# Shaping a nanobody against a Treponema nuclease domain protein

The target is a PD-(D/E)XK nuclease domain-containing protein from Treponema.

Target sequence: ETSSFGRADCVLLNGNNVFIFEFKRDKSADEALQQIDEAKYAEQYKSSGKRIVKIGASFSTKERNLAEWKIVEE

Starting nanobody: QVQLQESGGGLVQAGGSLRLSCAAAGRTFSIILVGWFRQAPGKEREFVGTMWVLIGRTYYADSVKGRFIISRDNAKNTVYLQMNSLKPEDTAVYYCAANLLRPLTPNKFDYWGQGTQVTVSS

A model of the two together, with the target as the first chain:
């Protein structure tokens, strides 16, 4: 699902939850979360009464693994 | 809280295949991330792969990519590690780990299984 400013990597509606995933390559989990906030991917859901969960994660191309992640509830 | 139990380990010849299971019990509906790790004698624990459970997105260590596949069975609350084209260097104790929606420590897995031994002979 897309927002008015762009597209999150994945938005999942699961019962009373909205999960917003943003994945980065060779960056930080904080940068992924910042993109969720700056692009306002959660905006359309804030008045829904649903639980909003933001997930930012970064993959390392050198190590080819999940290098960092953070989960933030609103 | 969540309890994790690995199974499916054993002895296998090089080139063979083995499927590990990670069965979860307890508050399993809160599990959002599962990881597989391994530790060979005298070595530090090594990342193998992870899956973001809700969306099925996976990442693998370079050493196992193309050979190992993480999958899940939602009905059984079980995540699998399918290990193909096994090599003696894959010999290790394999651990599954999980993180819940509310992690206790950032960027760490909070819950771990006891491990299952995989031995690959030539």
């Amino acid at each position: 699902e897309t927002s008015s400013f762009g597209r999150a990597d994945c938005v999942l509606l699961n019962g009373n939850n909205v999960f917003i995933f943003e994945f980065k390559r060779d960056k930080s989990a904080d940068e992924a979360l910042q993109q969720i906030d700056e692009a306002k991917y959660a905006e359309q859901y804030k008045s829904s009464g649903k639980r909003i969960v933001k997930i930012g994660a970064s993959f390392s191309t050198k190590e080819r693994n999940l290098a960092e992640w953070k989960i933030v509830e609103e | 809280q969540v309890q994790l139990q690995e199974s499916g380990g054993g002895l296998v010849q090089a080139g063979g295949s083995l499927r590990l299971s990670c069965a979860a019990a307890g508050r399993t509906f809160s599990i959002i991330l599962v990881g597989w790790f391994r530790q060979a004698p005298g070595k530090e624990r090594e990342f193998v792969g992870t899956m973001w459970v809700l969306i099925g997105r996976t990442y693998y260590a370079d050493s196992v990519k193309g050979r190992f596949i993480i999958s899940r069975d939602n009905a059984k609350n079980t995540v699998y590690l399918q290990m193909n084209s096994l090599k003696p260097e894959d010999t290790a104790v394999y651990y599954c780990a999980a993180n819940l929606l509310r992690p206790l420590t950032p960027n760490k897995f909070d819950y771990w299984g006891q491990g299952t031994q995989v031995t690959v002979s030539s």

The structures and binding effects here, however plausible, are computed rather than measured.

## CDR2 and the neighbouring loops

Is the effect of W52F/R57I on predicted affinity positive, negative or null? Negative. In the starting binder, Trp52 lies against the target's Phe21, Phe23, Ile55, Leu66 and Trp69, while Arg57 touches target Phe23. The candidate cannot be placed reliably. A smaller ring may cover this hydrophobic patch less well, though either mutation could be responsible.

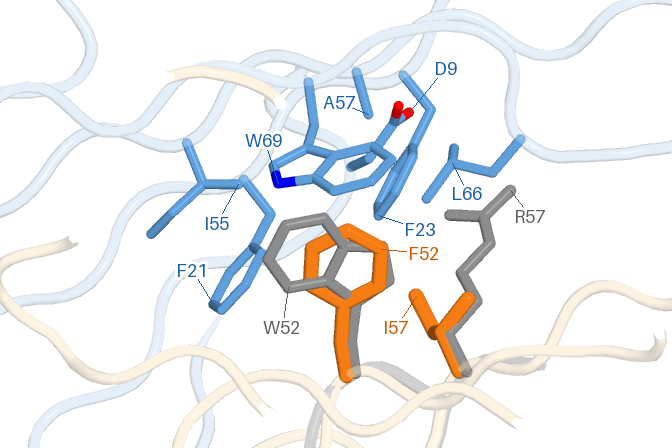
W52F/R57I near target Phe21, Phe23 and Trp69, with old side chains gray, new ones orange and target residues blue. Dashes in these pictures mark polar contacts in a single prediction; only those that persist from model to model count as bonds in the text.

Does N99P make the binder stickier in the model? No, about equally sticky. In CDR3, Asn99 only grazes target Trp69, whereas proline rests against both Trp69 and Ile71. Contacts elsewhere come and go, and the mutation is set aside.

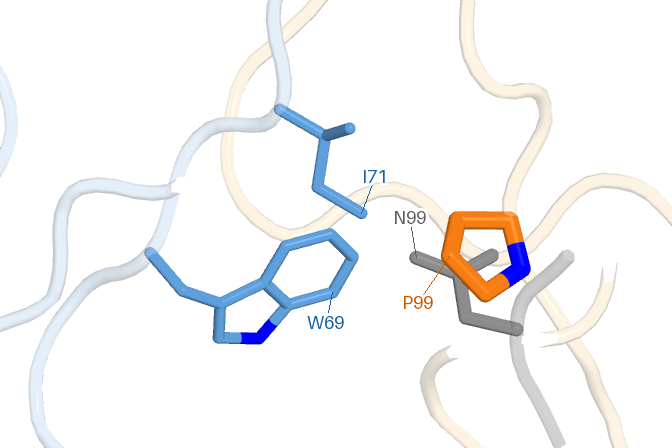
N99P beside target Trp69 and Ile71.

If the binder carried I32F/L54V/N107I/K108W, would predicted binding strengthen? No, it would weaken sharply. Binder Ile32 and Leu54 originally share target Phe19, Asn107 hydrogen-bonds to the backbone of target Trp69, and Lys108 brushes that tryptophan. Isoleucine cannot make a side-chain hydrogen bond, but with four mutations and no dependable pose, the cause stays open.

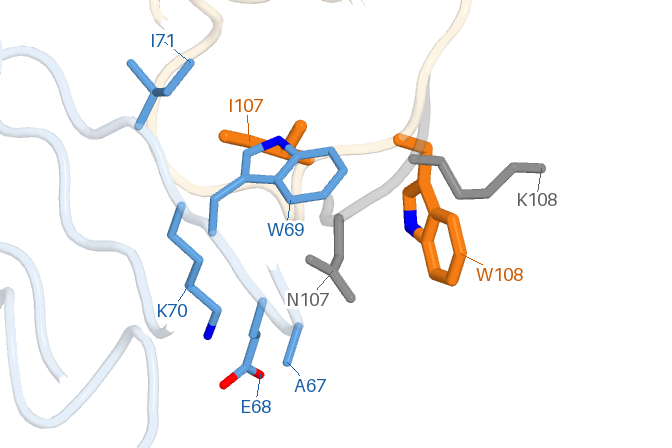
N107I/K108W laid onto the earlier pose, near target Glu68, Trp69 and Lys70.

Is it true that W52M/R57F/Y59L/L101Q leaves binding unaffected? No, predicted binding drops steeply. Binder Trp52, Arg57 and Tyr59 all meet target Phe23 beforehand, and Leu101 touches target Val53. No convincing complex emerges, perhaps because methionine and leucine cannot replace two broad aromatic faces.

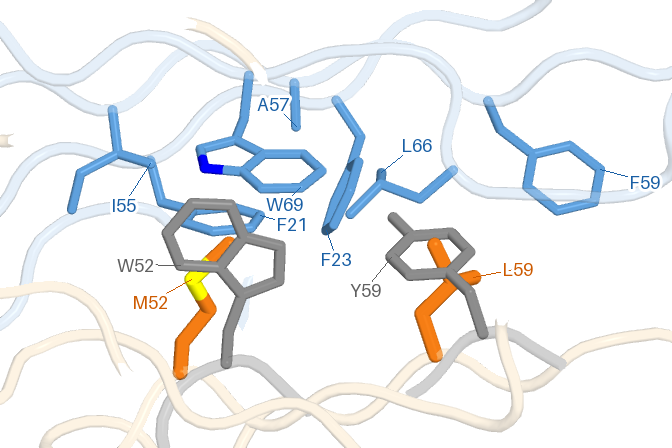
W52M/Y59L among target Phe21, Phe23, Phe59 and Leu66.

Would I32F/L33I/I55K/Y59W impair recognition of the target? Yes, severely, according to the prediction. All four original residues touch hydrophobic side chains, with binder Ile55 against target Cys10, Phe21 and Phe23. A charged lysine there could be costly, as could larger rings at 32 and 59, but the new pose is too uncertain to tell.

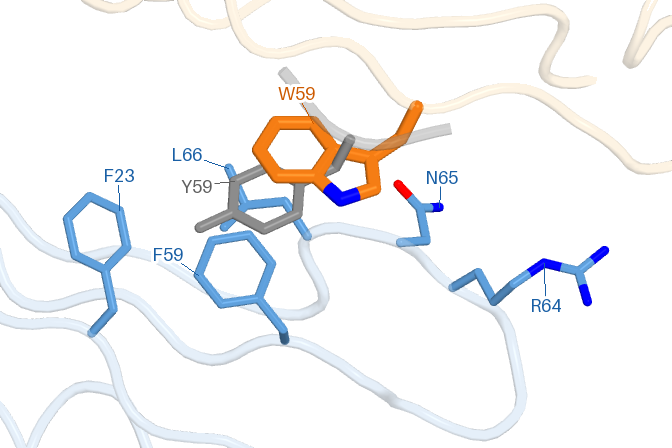
Y59W near target Phe23, Phe59 and Leu66.

Could N107W boost the binder's affinity? No, it is predicted to reduce it greatly. Binder Asn107 sits against target Glu68 and Trp69 and hydrogen-bonds to the latter's backbone. This mutation alone leaves no reliable pose, suggesting that a bulky ring fits poorly where the small amide sat.

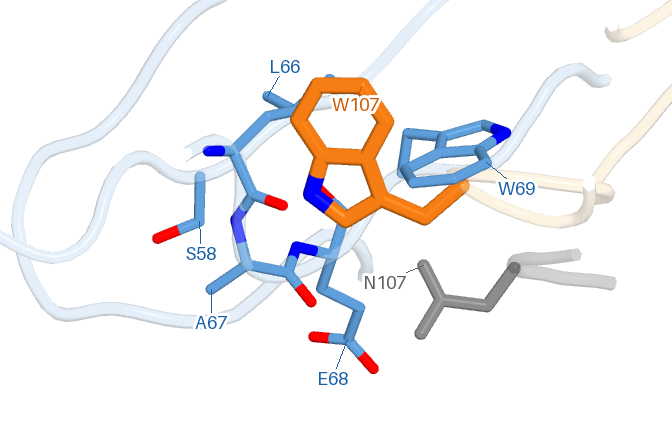
N107W laid onto the earlier pose, beside target Glu68 and Trp69.

Does W52V/N107S move predicted affinity up, down or nowhere? Down. Both binder side chains shrink, and the placement becomes doubtful. Valine probably cannot span the target's aromatic patch as Trp52 does, and serine may miss Asn107's hydrogen bond, though their effects cannot be separated.

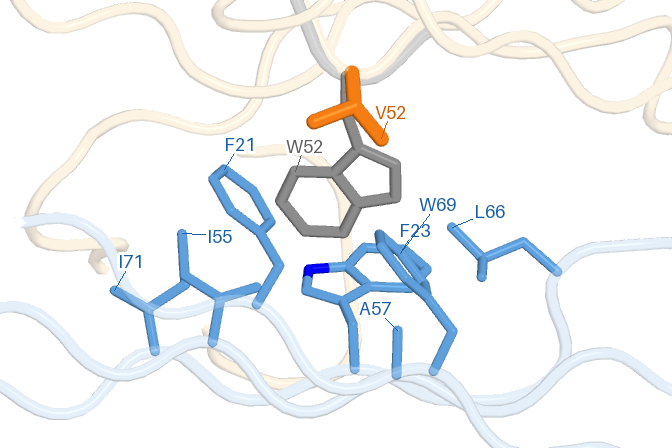
W52V laid onto the earlier pose, facing target Phe21, Phe23 and Trp69.

Does L54M make the binder stickier? No, it is predicted to hold about as well. Methionine keeps leucine's contacts with target Leu12 and Phe19 and also reaches Asn14. Either hydrophobic side chain seems acceptable, and the starting design remains the best so far.

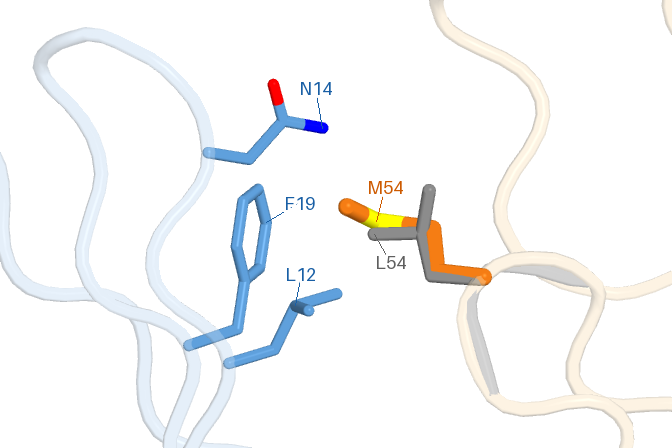
L54M beside target Leu12, Asn14 and Phe19.

## The Trp69 strand and the aromatic patch

If the binder carried L104R/P106T, would binding get stronger? No, it is expected to stay about the same. Neither original residue has a steady target contact. Arg104 now makes a backbone-to-backbone hydrogen bond with target Ile71, and Thr106 another with Trp69, while binder Tyr59 loses target Leu66. The new bonds bring no clear benefit, and the pair is not kept.

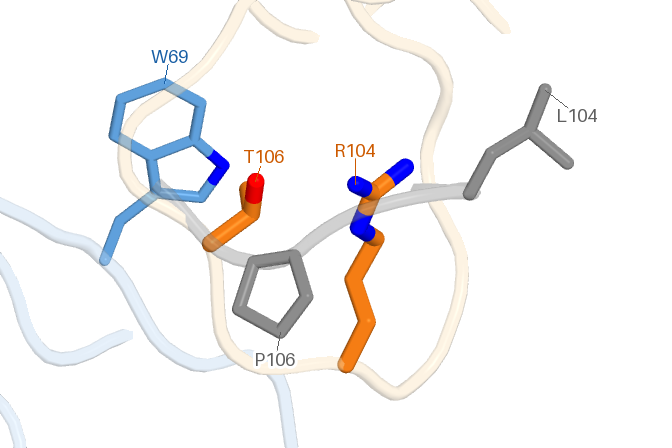
L104R/P106T near target Trp69, with the old binder laid onto the new pose.

Would W52R/Y59L/L101F/R102K leave binding untouched? No, computed binding falls a long way, with no trustworthy pose. The mutations replace both CDR2 rings that touch target Phe23 and Leu66, along with binder Leu101 and the Arg102 that forms a salt bridge with target Glu73. Putting a charge into Trp52's hydrophobic site is one plausible cause.

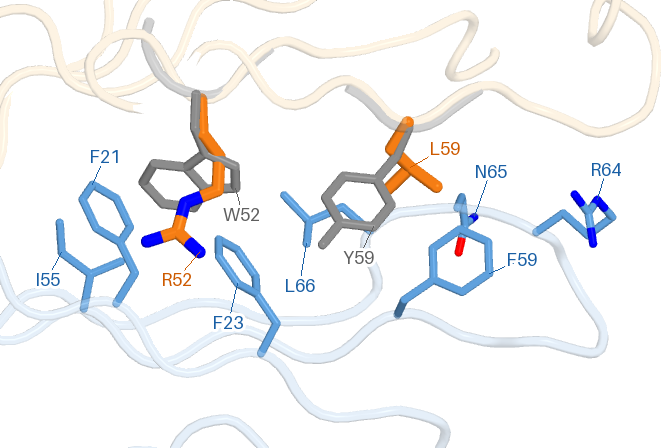
W52R/Y59L laid onto the earlier pose, near target Phe21, Phe23 and Phe59.

Is it true that R57L/Y59F impairs recognition? Yes, modelled recognition suffers. Binder Arg57 and Tyr59 both lean on target Phe23, and the tyrosine also meets Phe59 and Leu66. Both replacements remove polar groups, so greasier is apparently not always better, but no settled pose shows why.

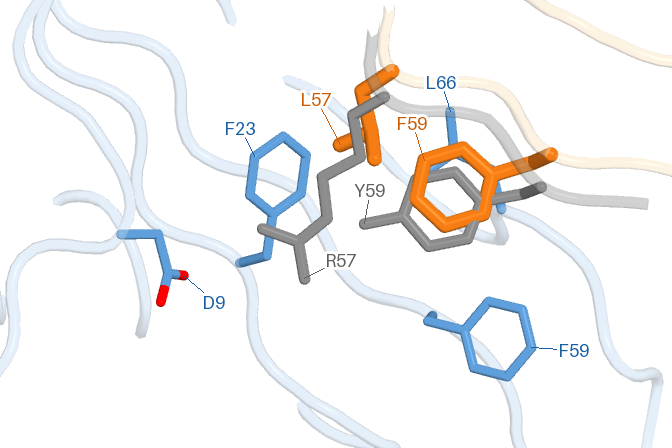
R57L/Y59F near target Asp9, Phe23, Phe59 and Leu66.

Could T105S/P106T boost affinity? Yes, predicted binding improves, making this the best design so far. Neither position had a steady contact before. Now Ser105 touches target Lys70, while Thr106 rests on Trp69 and pairs with its backbone. Binder Leu104 likewise pairs with target Ile71, although Asn107 loses its hydrogen bond. CDR3 may lie better along this strand, but neither mutation is tested alone.

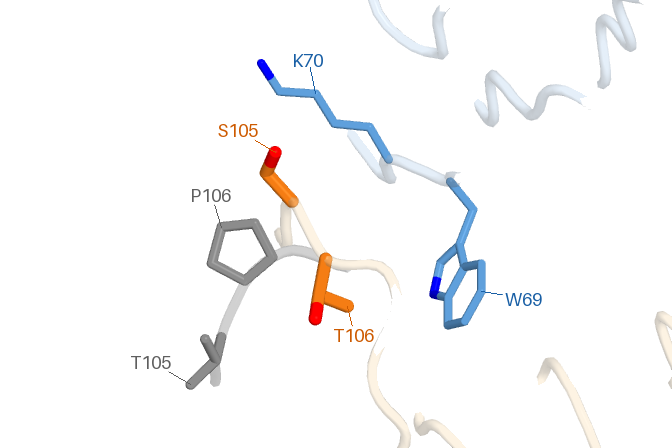
T105S/P106T beside target Trp69 and Lys70.

## CDR3 and CDR1

Is the predicted effect of adding R102M positive, negative or null? Negative, so the arginine stays. In the best design so far, Arg102 only skims target Ile71, whereas methionine touches Glu73. Elsewhere, binder Leu33 and Trp52 lose target Leu66, and binder Asp62 loses its salt bridge to Arg64. Those losses may outweigh new CDR3 hydrogen bonds to target Trp69.

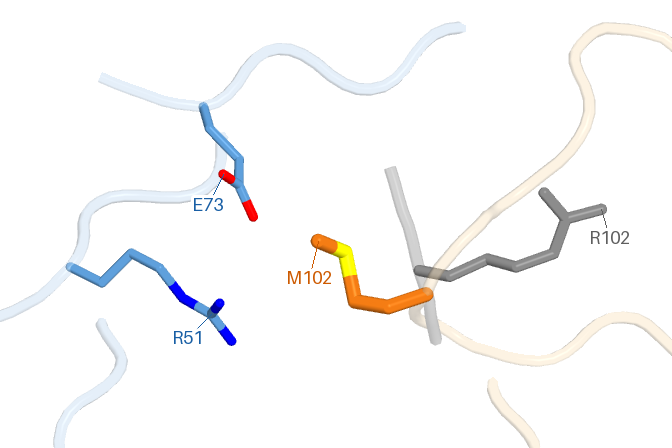
R102M near target Arg51 and Glu73, with the old binder laid onto the new pose.

Does L33K/L104M make the binder stickier? No, far less sticky in the prediction. Beforehand, binder Leu33 nestles against target Leu66 and Trp69, and Leu104 lies along target Ile71. The candidate finds no credible placement. A lysine in hydrophobic surroundings is the likelier culprit, though this is not isolated.

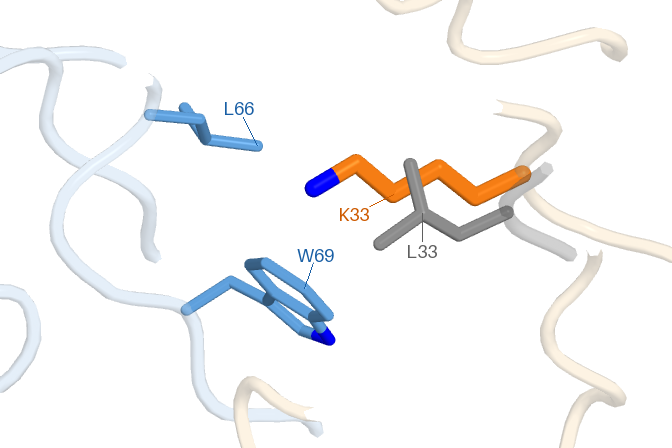
L33K beside target Leu66 and Trp69.

If the binder carried F29S/S30D/N99P/R102G, would predicted binding strengthen? Yes, and all four join T105S/P106T in the best design so far. Positions 29 and 30 had no steady contact, but Asp30 forms a salt bridge with target Arg51, and Ser29 grazes Phe19. Pro99 keeps a contact with target Trp69, and Gly102 hardly reaches Glu73. The charge pairing is an appealing explanation, particularly as N99P alone made little difference earlier, but the credit belongs to the group.

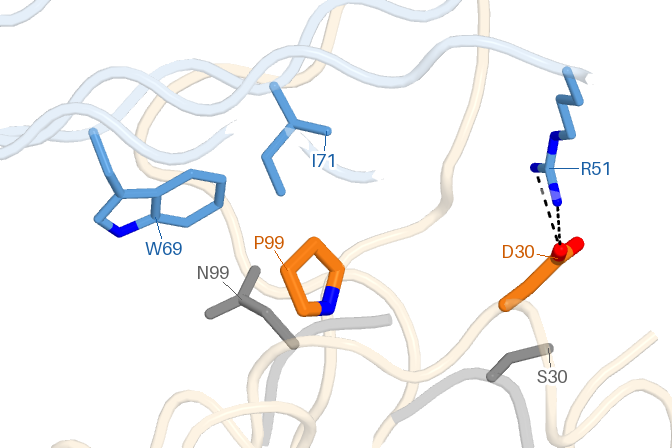
S30D/N99P with target Arg51, Trp69 and Ile71.

Is it true that S105N leaves binding unaffected? No, predicted binding rises, and the mutation is kept. By now, binder Ser105 makes a backbone-to-backbone hydrogen bond with target Ile71. Asparagine preserves it and also reaches target Trp69. That added contact may explain the gain, even though binder Trp52 loses touch with Ile71.

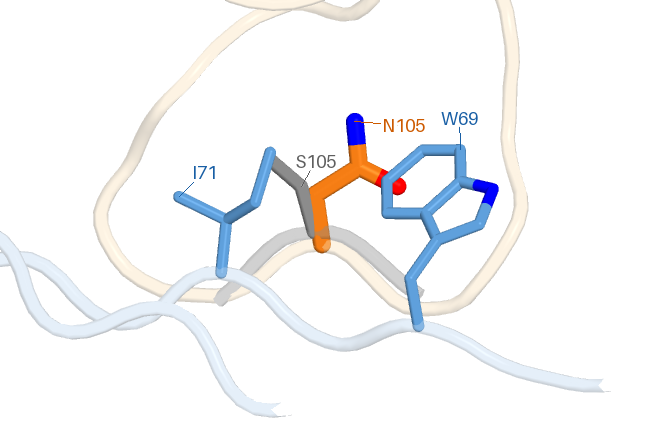
S105N beside target Trp69 and Ile71.

## The whole interface

The overall best design carries F29S/S30D/N99P/R102G/S105N/P106T. It is predicted to bind far better than the start, with moderate confidence in its modelled interface.

Final sequence: QVQLQESGGGLVQAGGSLRLSCAAAGRTSDIILVGWFRQAPGKEREFVGTMWVLIGRTYYADSVKGRFIISRDNAKNTVYLQMNSLKPEDTAVYYCAAPLLGPLNTNKFDYWGQGTQVTVSS

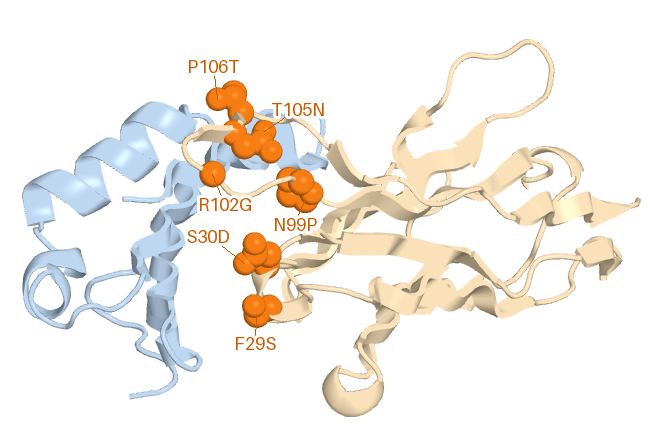
The final complex, with the target pale blue, the binder pale orange and side chains that differ from the start as orange spheres.

The predictions favor a binder that covers the target's hydrophobic strands. Binder Trp52 spans the patch around target Phe21, Phe23, Leu66 and Trp69, supported by the binder's nonpolar Ile32, Leu33 and Ile55, along with Arg57 and Tyr59. Position 54 accepts leucine or methionine.

Around that core, they favor CDR3 backbone pairing with target Trp69, Ile71 and Glu73, with modest polar side chains at binder positions 105 to 107. An acidic residue at 30, facing target Arg51, and proline at 99 also fit, though their individual value is unproven.

The clearest thing to avoid is a bulky ring at binder position 107. Candidates that replace Trp52 or Tyr59, or put lysine at 33 or 55, also consistently fare worse in the predictions, although each carries other mutations too.